The target was a DUF1905 domain-containing protein, with the sequence: MEHIFTAKIERFEMQGGWHYVLVPIELSKPLEYLAINFGFIAVNAKIGSSSWETSLLPKGDGRHFIALPAKIRSKEKLSRGTEIEVSFETRTGKKK

The starting antibody Fv, numbered sequentially along each chain, was: VH: EVTLKESGPALVKPTQTLTLTCTFSGFSLNDRRAYDGWIRQPPGKALEWLANIRAFDRKSYNPSLKNRLTISKDTSKNQVVLTMTNMDPVDTATYYCARGTALGIEVWGQGTMVTVSS VL: DIQMTQSPSSLSASVGDRVTITCLASEDIMFYLAWYQQKPGKAPKLLIYAADKLHSGVPSRFSGSGSGTDYTLTISSLQPEDFATYYCQQGFGKAATFGGGTKVEIK

In silico complex, binder last:
């Protein structure tokens, strides 16, 4: 099932902090039963023409985010503050 | 206010199965973000993560020990149980139960020393 | 597994000294890194979570920094109660892994 949202690209404040988009809680909370390892939810993410394997990552406050790698940002011409449509699908859960 | 206490045998013979129980006090097990798990520390050596269990009975194991470990949770007793098969003298360590998230382990038990010898 | 290389393995310092401890991860762990203090015969205590966030009740002389693969714990002015062993730990991989520890001794 594909999930779609719009979010503003943000950056963590720490030195070398990642660019990310915050996932709306109404999308991530129902998916928590799929979390593996230390709370990561495996997804395929899509922005523009780019698609990549990643996870919904726990932010520590009950929210999840999607990290935006430099390669994806360069290809899609994305920067902090840009508002973008993001889609994702959960991947088959990994067996433990 | 939140406490964890390990219980189990202090001495185990080689090849036997170790069963350790962690009993939780002062908090609820319904925090979906947290995991309950086990870490060990051989005398004078570094900490080694063993296993966790999270909401919806999701389990993760140290890959190098995975065939020897089983973790389970009994929410009615506020307990998490670790079973480790085929114990060997190299498994002699202090075993800690703990609660944490991907961001860090916030609560630790006091630890229980398990000696494996004939 | 993500390997954590912690350095130095031990150091001697005087009260009031600035102490710096480093951890190198074998791959990018973002900010999923924690620092612990452990005294002999005691369980570890969380000092720093999420790479740079101070755990409740921890003195402000402790700080964490770093990103990607390189992380640092700093004690700005060492106090007598800070003599302990310190561990880093990553929570990003499929297995959590700890650094080898740094023993901080009084000079």
């Amino acid at each position: 099932m594909e999930h779609i949202f719009t979010a503003k690209i943000e950056r963590f404040e720490m030195q070398g902090g990642w660019h990310y988009v915050l996932v709306p809680i109404e999308l991530s909370k129902p998916l928590e039963y799929l979390a593996i390892n230390f709370g990561f939810i495996a997804v395929n993410a899509k922005i523009g023409s780019s698609s990549w394997e990643t996870s919904l990552l726990p932010k520590g406050d009950g929210r999840h985010f999607i990290a935006l790698p430099a390669k994806i940002r360069s290809k899609e011409k994305l920067s902090r503050g840009t508002e973008i449509e993001v889609s994702f699908e959960t991947r088959t859960g990994k067996k433990k | 206010e939140v406490t964890l206490k390990e219980s189990g045998p202090a001495l185990v013979k080689p090849t036997q199965t170790l069963t350790l129980t962690c009993t939780f006090s002062g908090f609820s097990l319904n925090d979906r973000r947290a995991y309950d798990g086990w870490i060990r520390q051989p005398p004078g050596k570094a900490l080694e993560w063993l296993a966790n269990i999270r909401a919806f009975d999701r389990k993760s194991y140290n890959p190098s020990l995975k065939n020897r470990l089983t973790i389970s949770k009994d929410t009615s007793k506020n307990q998490v149980v670790l079973t480790m098969t085929n114990m060997d003298p190299v498994d002699t360590a202090t075993y800690y139960c703990a609660r944490g998230t991907a961001l860090g382990i916030e609560v630790w038990g006091q630890g229980t020393m398990v000696t494996v010898s004939s | 597994d993500i390997q954590m290389t912690q350095s130095p393995s031990s150091l001697s310092a005087s009260v009031g000294d600035r102490v710096t401890i480093t951890c190198l991860a074998s791959e990018d762990i973002m900010f999923y890194l924690a620092w612990y203090q452990q005294k002999p015969g005691k369980a570890p205590k969380l000092l720093i979570y999420a790479a740079d966030k101070l755990h409740s009740g921890v003195p402000s002389r402790f700080s964490g920094s770093g990103s990607g693969t390189d992380y640092t714990l700093t004690i700005s002015s060492l106090q007598p109660e800070d003599f302990a062993t310190y561990y880093c730990q990553q929570g990003f991989g499929k297995a959590a892994t700890f650094g080898g520890g740094t023993k901080v001794e009084i000079k």

All structures and effects came from comparing computationally predicted interfaces, and none was measured.

The first candidate carried Y32R in CDR-L1 of VL. When this substitution was modeled, the complex with the target was strongly destabilized. In the parent, VL Tyr32 lay against target Phe40 and Pro58 and formed a hydrogen bond to the Pro58 backbone, whereas the variant could not be placed reliably on the target. Arginine can donate hydrogen bonds, but its flexible, charged side chain was probably a poor replacement for a ring resting on two nonpolar strand residues. The starting design remained the parent.

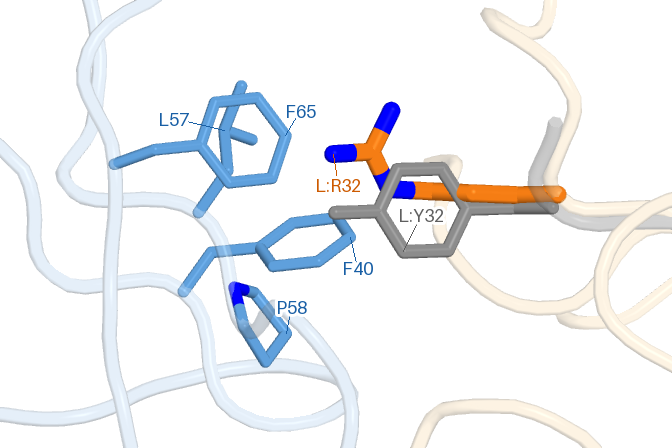
VL Y32R is overlaid on the parent's pose, with the old side chain in gray, the new one in orange, and target Phe40, Leu57, Pro58 and Phe65 in blue. Dashes in these pictures mark polar contacts in a single prediction; the description keeps to bonds found in a majority of the models.

The predicted effect of VL F92Y, in CDR-L3, was to weaken binding greatly. VL Phe92 had packed against target Phe40, and no dependable binding mode emerged for the tyrosine variant. Because the two side chains differ only by a hydroxyl, the site may have lacked either the room or the polar partner that this group requires. The substitution was discarded.

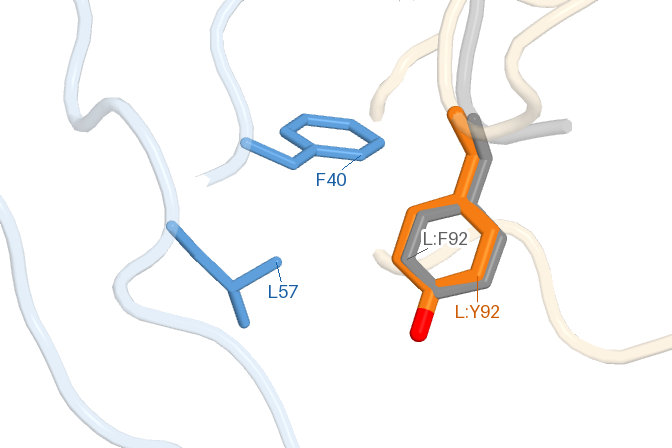
VL F92Y is superimposed on the parent's pose beside target Phe40 and Leu57.

For the VL M30F candidate, altered in CDR-L1, binding to the target was computed to be worse. The parent's VL Met30 touched a hydrophobic cluster formed by target Trp18, Leu57 and Phe65. The variant's placement was uncertain, so its contacts could not be assigned. Phenylalanine preserved the nonpolar character of the position, which suggested that the difficulty lay in the bulk or rigidity of the ring. The parent was kept.

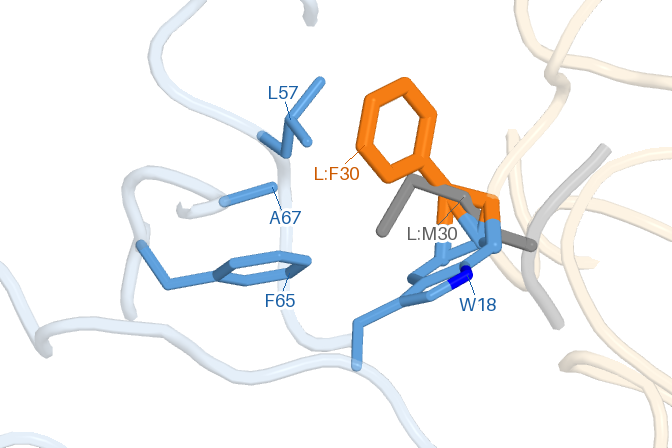
VL M30F is shown with target Trp18, Leu57, Phe65 and Ala67.

Due to VH F56A, in CDR-H2, the modeled interaction was undermined. VH Phe56 had rested on Tyr33 in a helix of the target, and the alanine variant gave no trustworthy pose. A methyl group cannot cover the surface that a phenyl ring does, so loss of this aromatic pairing was the likely cause. Phenylalanine was retained.

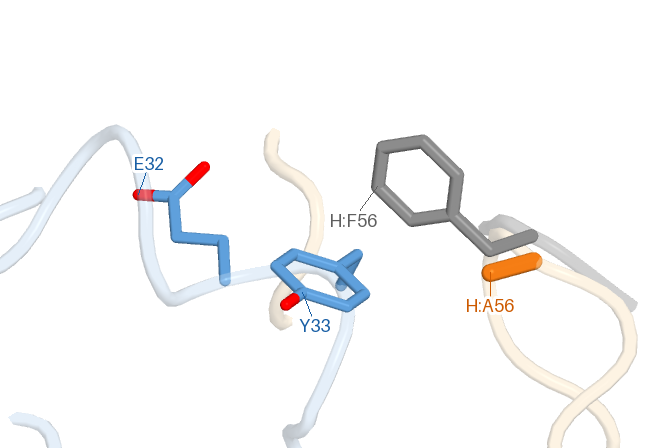
VH F56A is laid onto the parent's pose next to target Glu32 and Tyr33.

With VH R33H, in CDR-H1, the predicted complex seemed more loosely bound. In the parent, VH Arg33 formed a hydrogen bond to the backbone of target Gly60 and lay along Asp61 and Gly62 in the same loop. How the variant would sit was unresolved. Histidine is shorter and mostly uncharged, and it may have been unable to reach the backbone or to complement the nearby acidic side chain. This candidate was set aside.

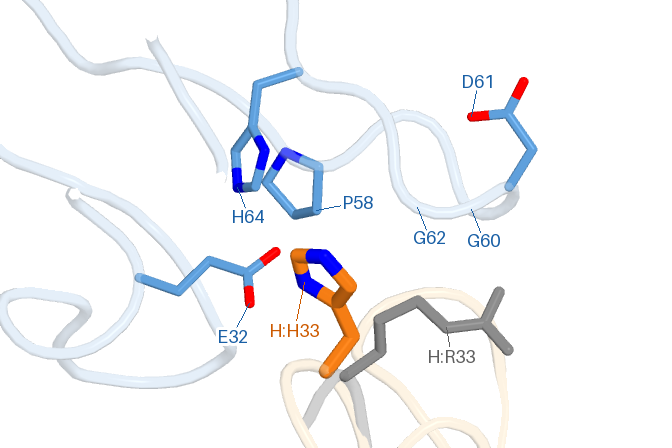
VH R33H is overlaid on the parent's pose with target Glu32, Pro58, Gly60, Asp61, Gly62 and His64.

When VL K94G was modeled in CDR-L3, the complex was destabilized. VL Lys94 had packed against target Asn37, and the glycine variant could not be positioned with confidence. Glycine removes the side chain and also frees the backbone, so either lost packing or a more mobile CDR-L3 could have been responsible. The parent was unchanged.

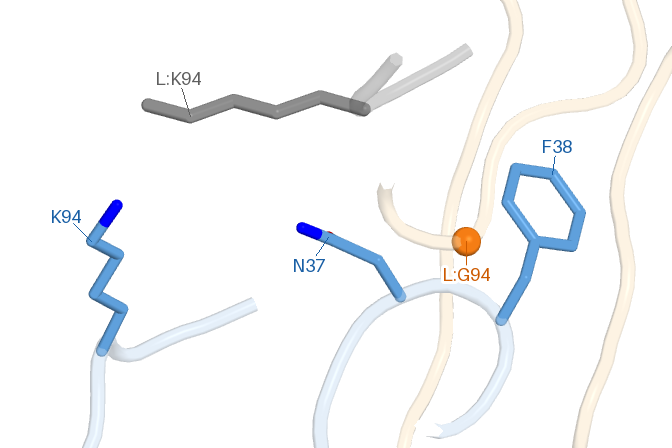
VL K94G is superimposed on the parent's pose near the target's Asn37, Phe38 and Lys94.

The computed effect of VH Y35F, in CDR-H1, was to strengthen binding greatly. The ring packed against Phe38, in a target loop, both before and after the substitution. Elsewhere, VH Arg32 gained contact with target Lys29, and VH Leu103 with target Gly60. Burying a hydroxyl without a hydrogen-bond partner is costly, and its removal plausibly let the ring sit more comfortably against Phe38 while the neighboring loops settled onto the target. This candidate became the parent.

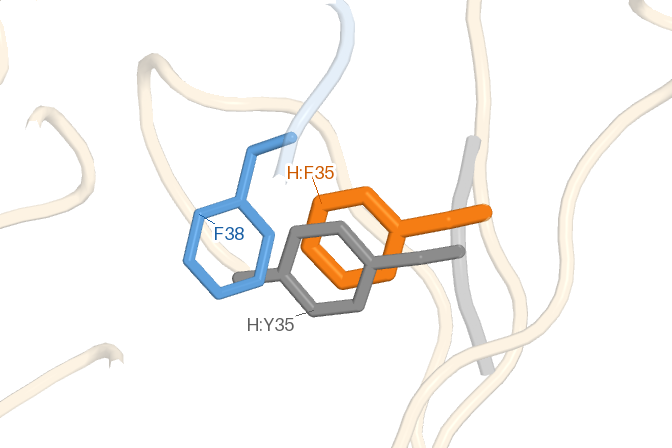
VH Y35F is shown with target Phe38.

For the VH N52Q candidate, changed in CDR-H2, the interface was predicted to bind worse than that of the new parent. Glutamine touched target Phe38, as asparagine had. However, the parent's hydrogen bond from VH Ser60 to the target Asn37 backbone disappeared, as did the contacts of VH Arg32 with target Lys29 and of VH Ala102 with target Phe40. Since the amide was conserved, the extra methylene probably crowded the site and displaced its surroundings. The substitution was not carried forward.

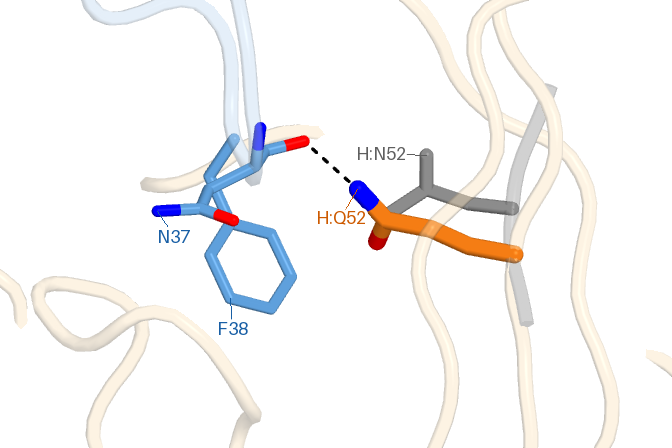
VH N52Q is shown beside target Asn37 and Phe38.

Due to VH F56T, in CDR-H2, the predicted interaction was severely undermined. In this parent, VH Phe56 lay against both Glu32 and Tyr33 of the target helix, and no reliable arrangement was obtained with threonine. Together with the alanine result, this suggested that the position needed a broad side chain able to span the helix surface, which neither small residue could supply. The parent was retained.

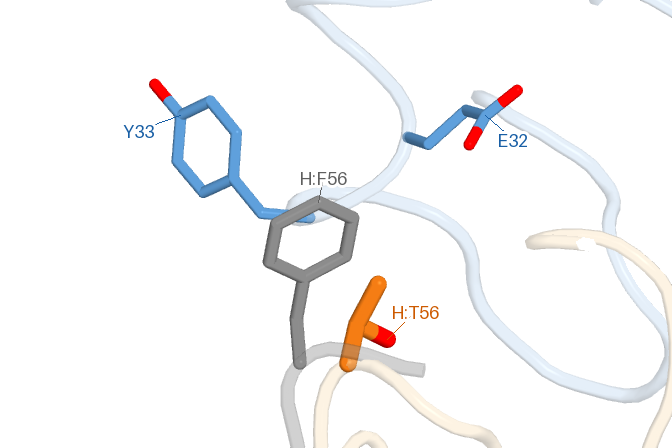
VH F56T is laid onto the parent's pose with target Glu32 and Tyr33.

With VH N52Y, in CDR-H2, the modeled complex seemed far more loosely bound. Where asparagine had touched only target Phe38, tyrosine packed against Asn37 and Phe38 and formed hydrogen bonds to the backbone of both. Meanwhile, framework residue VH Trp49 lost contact with target Phe38, VH Arg58 lost its hydrogen bond to the target Ala35 backbone, and VH Arg32 no longer packed against target Lys29. As with glutamine, a larger residue here appeared to make its own contacts at the expense of its neighbors. Asparagine was kept.

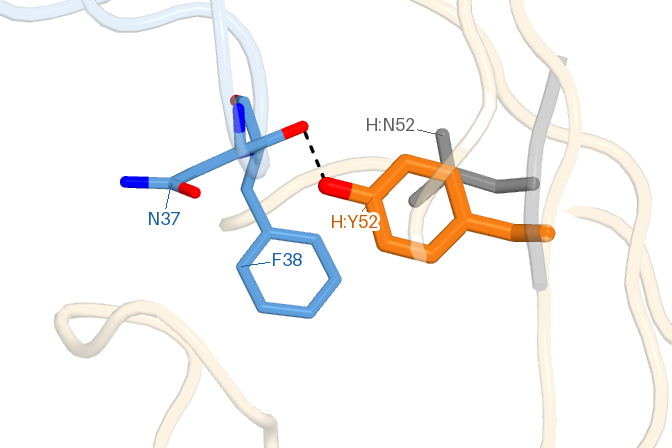
VH N52Y is shown with target Asn37 and Phe38.

When VL G91S was modeled in CDR-L3, the complex with the target was stabilized. Glycine had only grazed target Phe38 and Phe40, whereas serine packed against Phe38. VH Ala102 exchanged its contact with target Phe40 for one with Pro58, and packing was lost between VH Asn52 and target Phe38 and between VH Arg32 and target Lys29. The small added side chain probably filled a gap beside Phe38, with a benefit that outweighed those losses. This candidate, carrying both VH Y35F and VL G91S, became the parent.

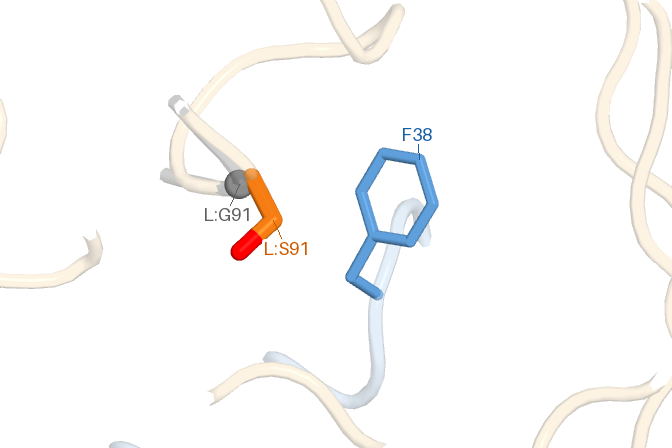
VL G91S is shown next to target Phe38.

What VL Y32F, in CDR-L1, did to predicted binding was weaken it sharply. The ring still met target Phe40 and Pro58 and now also touched Leu57 and Phe65, but the hydrogen bond to the Pro58 backbone was gone. VL Met30 gained contact with target Ala67, while VH Ala102 lost contact with target Pro58. The added nonpolar packing apparently could not replace the polar anchor. The same chemical change had been favorable at VH position 35, which suggested that the value of a tyrosine hydroxyl depended on whether it had a partner. The substitution was rejected.

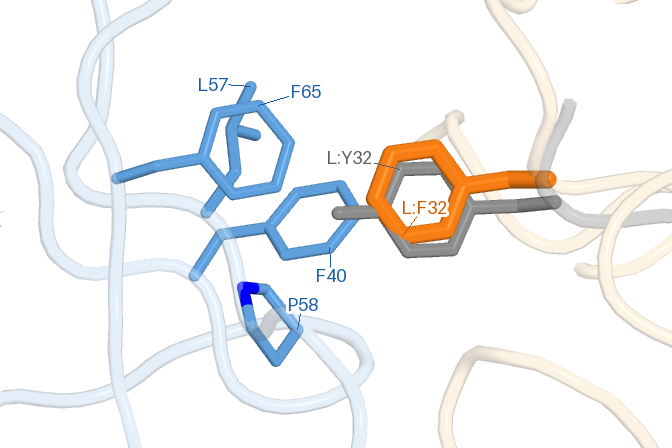
VL Y32F is shown among target Phe40, Leu57, Pro58 and Phe65.

For the VH R32Q candidate, altered in CDR-H1, the interface was expected to bind worse. VH Arg32 had formed a salt bridge with target Glu32, although it also lay near the positive charge of target Lys29. Glutamine made only marginal contact with Glu32. VH Phe56 also lost contact with that residue, and VH Arg33 no longer packed against target Asp61 and Gly62. On the other chain, VL Asp28 gained packing and a hydrogen bond with target Trp18, and VL Ser67 bonded to the target Gln15 backbone. The salt bridge and adjacent packing seemed to be worth more than these gains and the relief of charge repulsion combined. Arginine was retained.

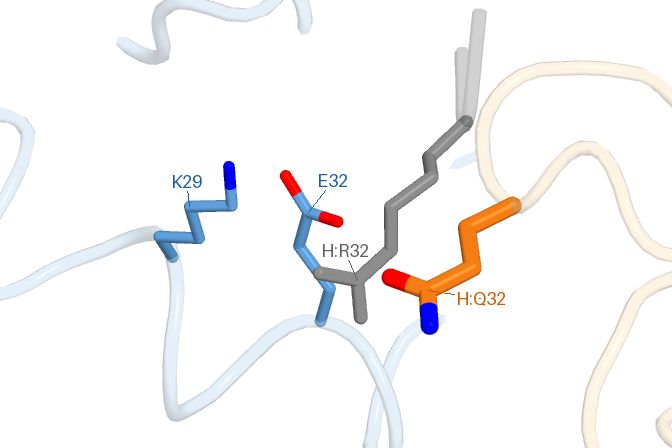
VH R32Q is shown with target Lys29 and Glu32.

Due to VL Y32W, in CDR-L1, the computed interaction was greatly undermined. Tryptophan kept tyrosine's contacts with target Phe40 and Pro58, including a hydrogen bond to the Pro58 backbone, and extended to Trp18, Leu57 and Phe65. VL Asp28 also engaged target Trp18, and VL Met30 reached target Phe12. However, VH Arg32 lost its salt bridge with target Glu32, and VH Arg33 lost its packing against target Asp61 and Gly62. The hydrogen bond alone was therefore insufficient, and the larger ring may have shifted the target toward VL and away from CDR-H1. The parent was kept.

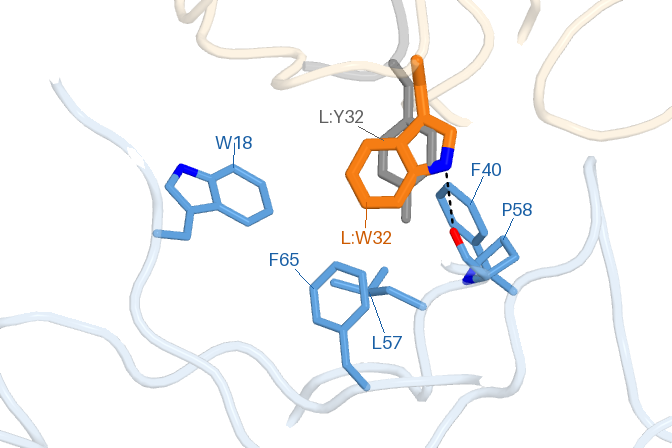
VL Y32W is shown with target Trp18, Phe40, Leu57, Pro58 and Phe65.

With VL M30I, in CDR-L1, the predicted complex seemed more tightly bound. Methionine had touched target Trp18, Leu57 and Phe65, whereas isoleucine touched only Trp18, and VH Ala102 lost contact with target Pro58. In exchange, VL Asp28 packed against target Trp18, and framework residue VL Ser67 formed hydrogen bonds to the backbone of target Gln15 and Gly16. A compact, branched side chain may have let this edge of VL approach the target loop more closely, which would also fit the poorer result with the bulkier phenylalanine. The substitution was adopted.

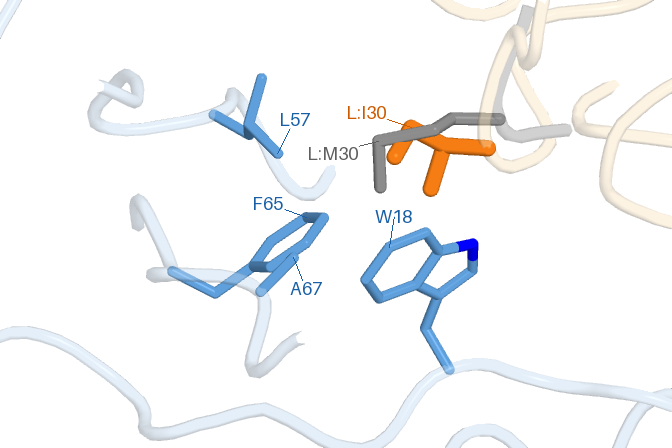
VL M30I is shown beside target Trp18, Leu57, Phe65 and Ala67.

The highest-ranked design combined VH Y35F, VL G91S and VL M30I. Its interface was modeled with confidence, and it was predicted to bind far better than the starting Fv. Its sequence was: VH: EVTLKESGPALVKPTQTLTLTCTFSGFSLNDRRAFDGWIRQPPGKALEWLANIRAFDRKSYNPSLKNRLTISKDTSKNQVVLTMTNMDPVDTATYYCARGTALGIEVWGQGTMVTVSS VL: DIQMTQSPSSLSASVGDRVTITCLASEDIIFYLAWYQQKPGKAPKLLIYAADKLHSGVPSRFSGSGSGTDYTLTISSLQPEDFATYYCQQSFGKAATFGGGTKVEIK

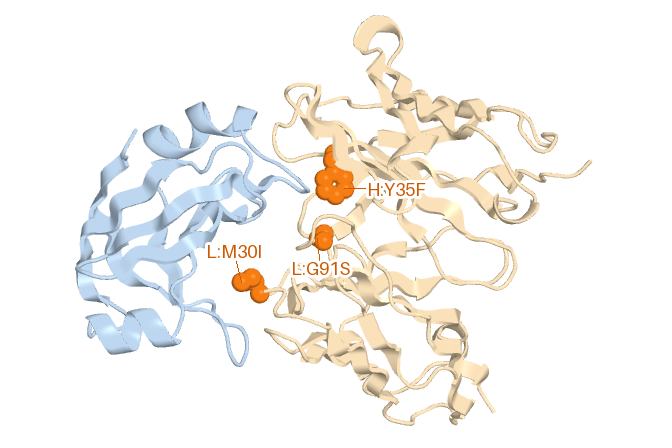
The whole final complex is shown with the target in pale blue, the Fv in pale orange, and the side chains that differ from the start as orange spheres.

Overall, the predictions favored a snug, largely nonpolar enclosure for target Phe38, formed by VH Phe35, Trp49 and Ala102 with VL Ser91 and Ala96. Around it, they preferred phenylalanine to tyrosine at VH 35, serine to glycine at VL 91, and asparagine to larger residues at VH 52. The adjoining surface at target Phe40 and Pro58 was best served by an unsubstituted phenyl ring at VL 92 and by tyrosine at VL 32, which combined a modest ring size with a backbone hydrogen bond. Beside target Trp18, a compact aliphatic residue was preferred at VL 30.

Beyond these hydrophobic sites, the predictions favored arginine at VH 32 to pair with target Glu32, arginine at VH 33 to reach the target Gly60 backbone, an aromatic ring at VH 56 against target Tyr33, and lysine over glycine at VL 94 beside target Asn37. They disfavored shortening these side chains, placing unpartnered tyrosine hydroxyls against the target's phenylalanines, and adding bulk that gained local contacts while disrupting others across the interface.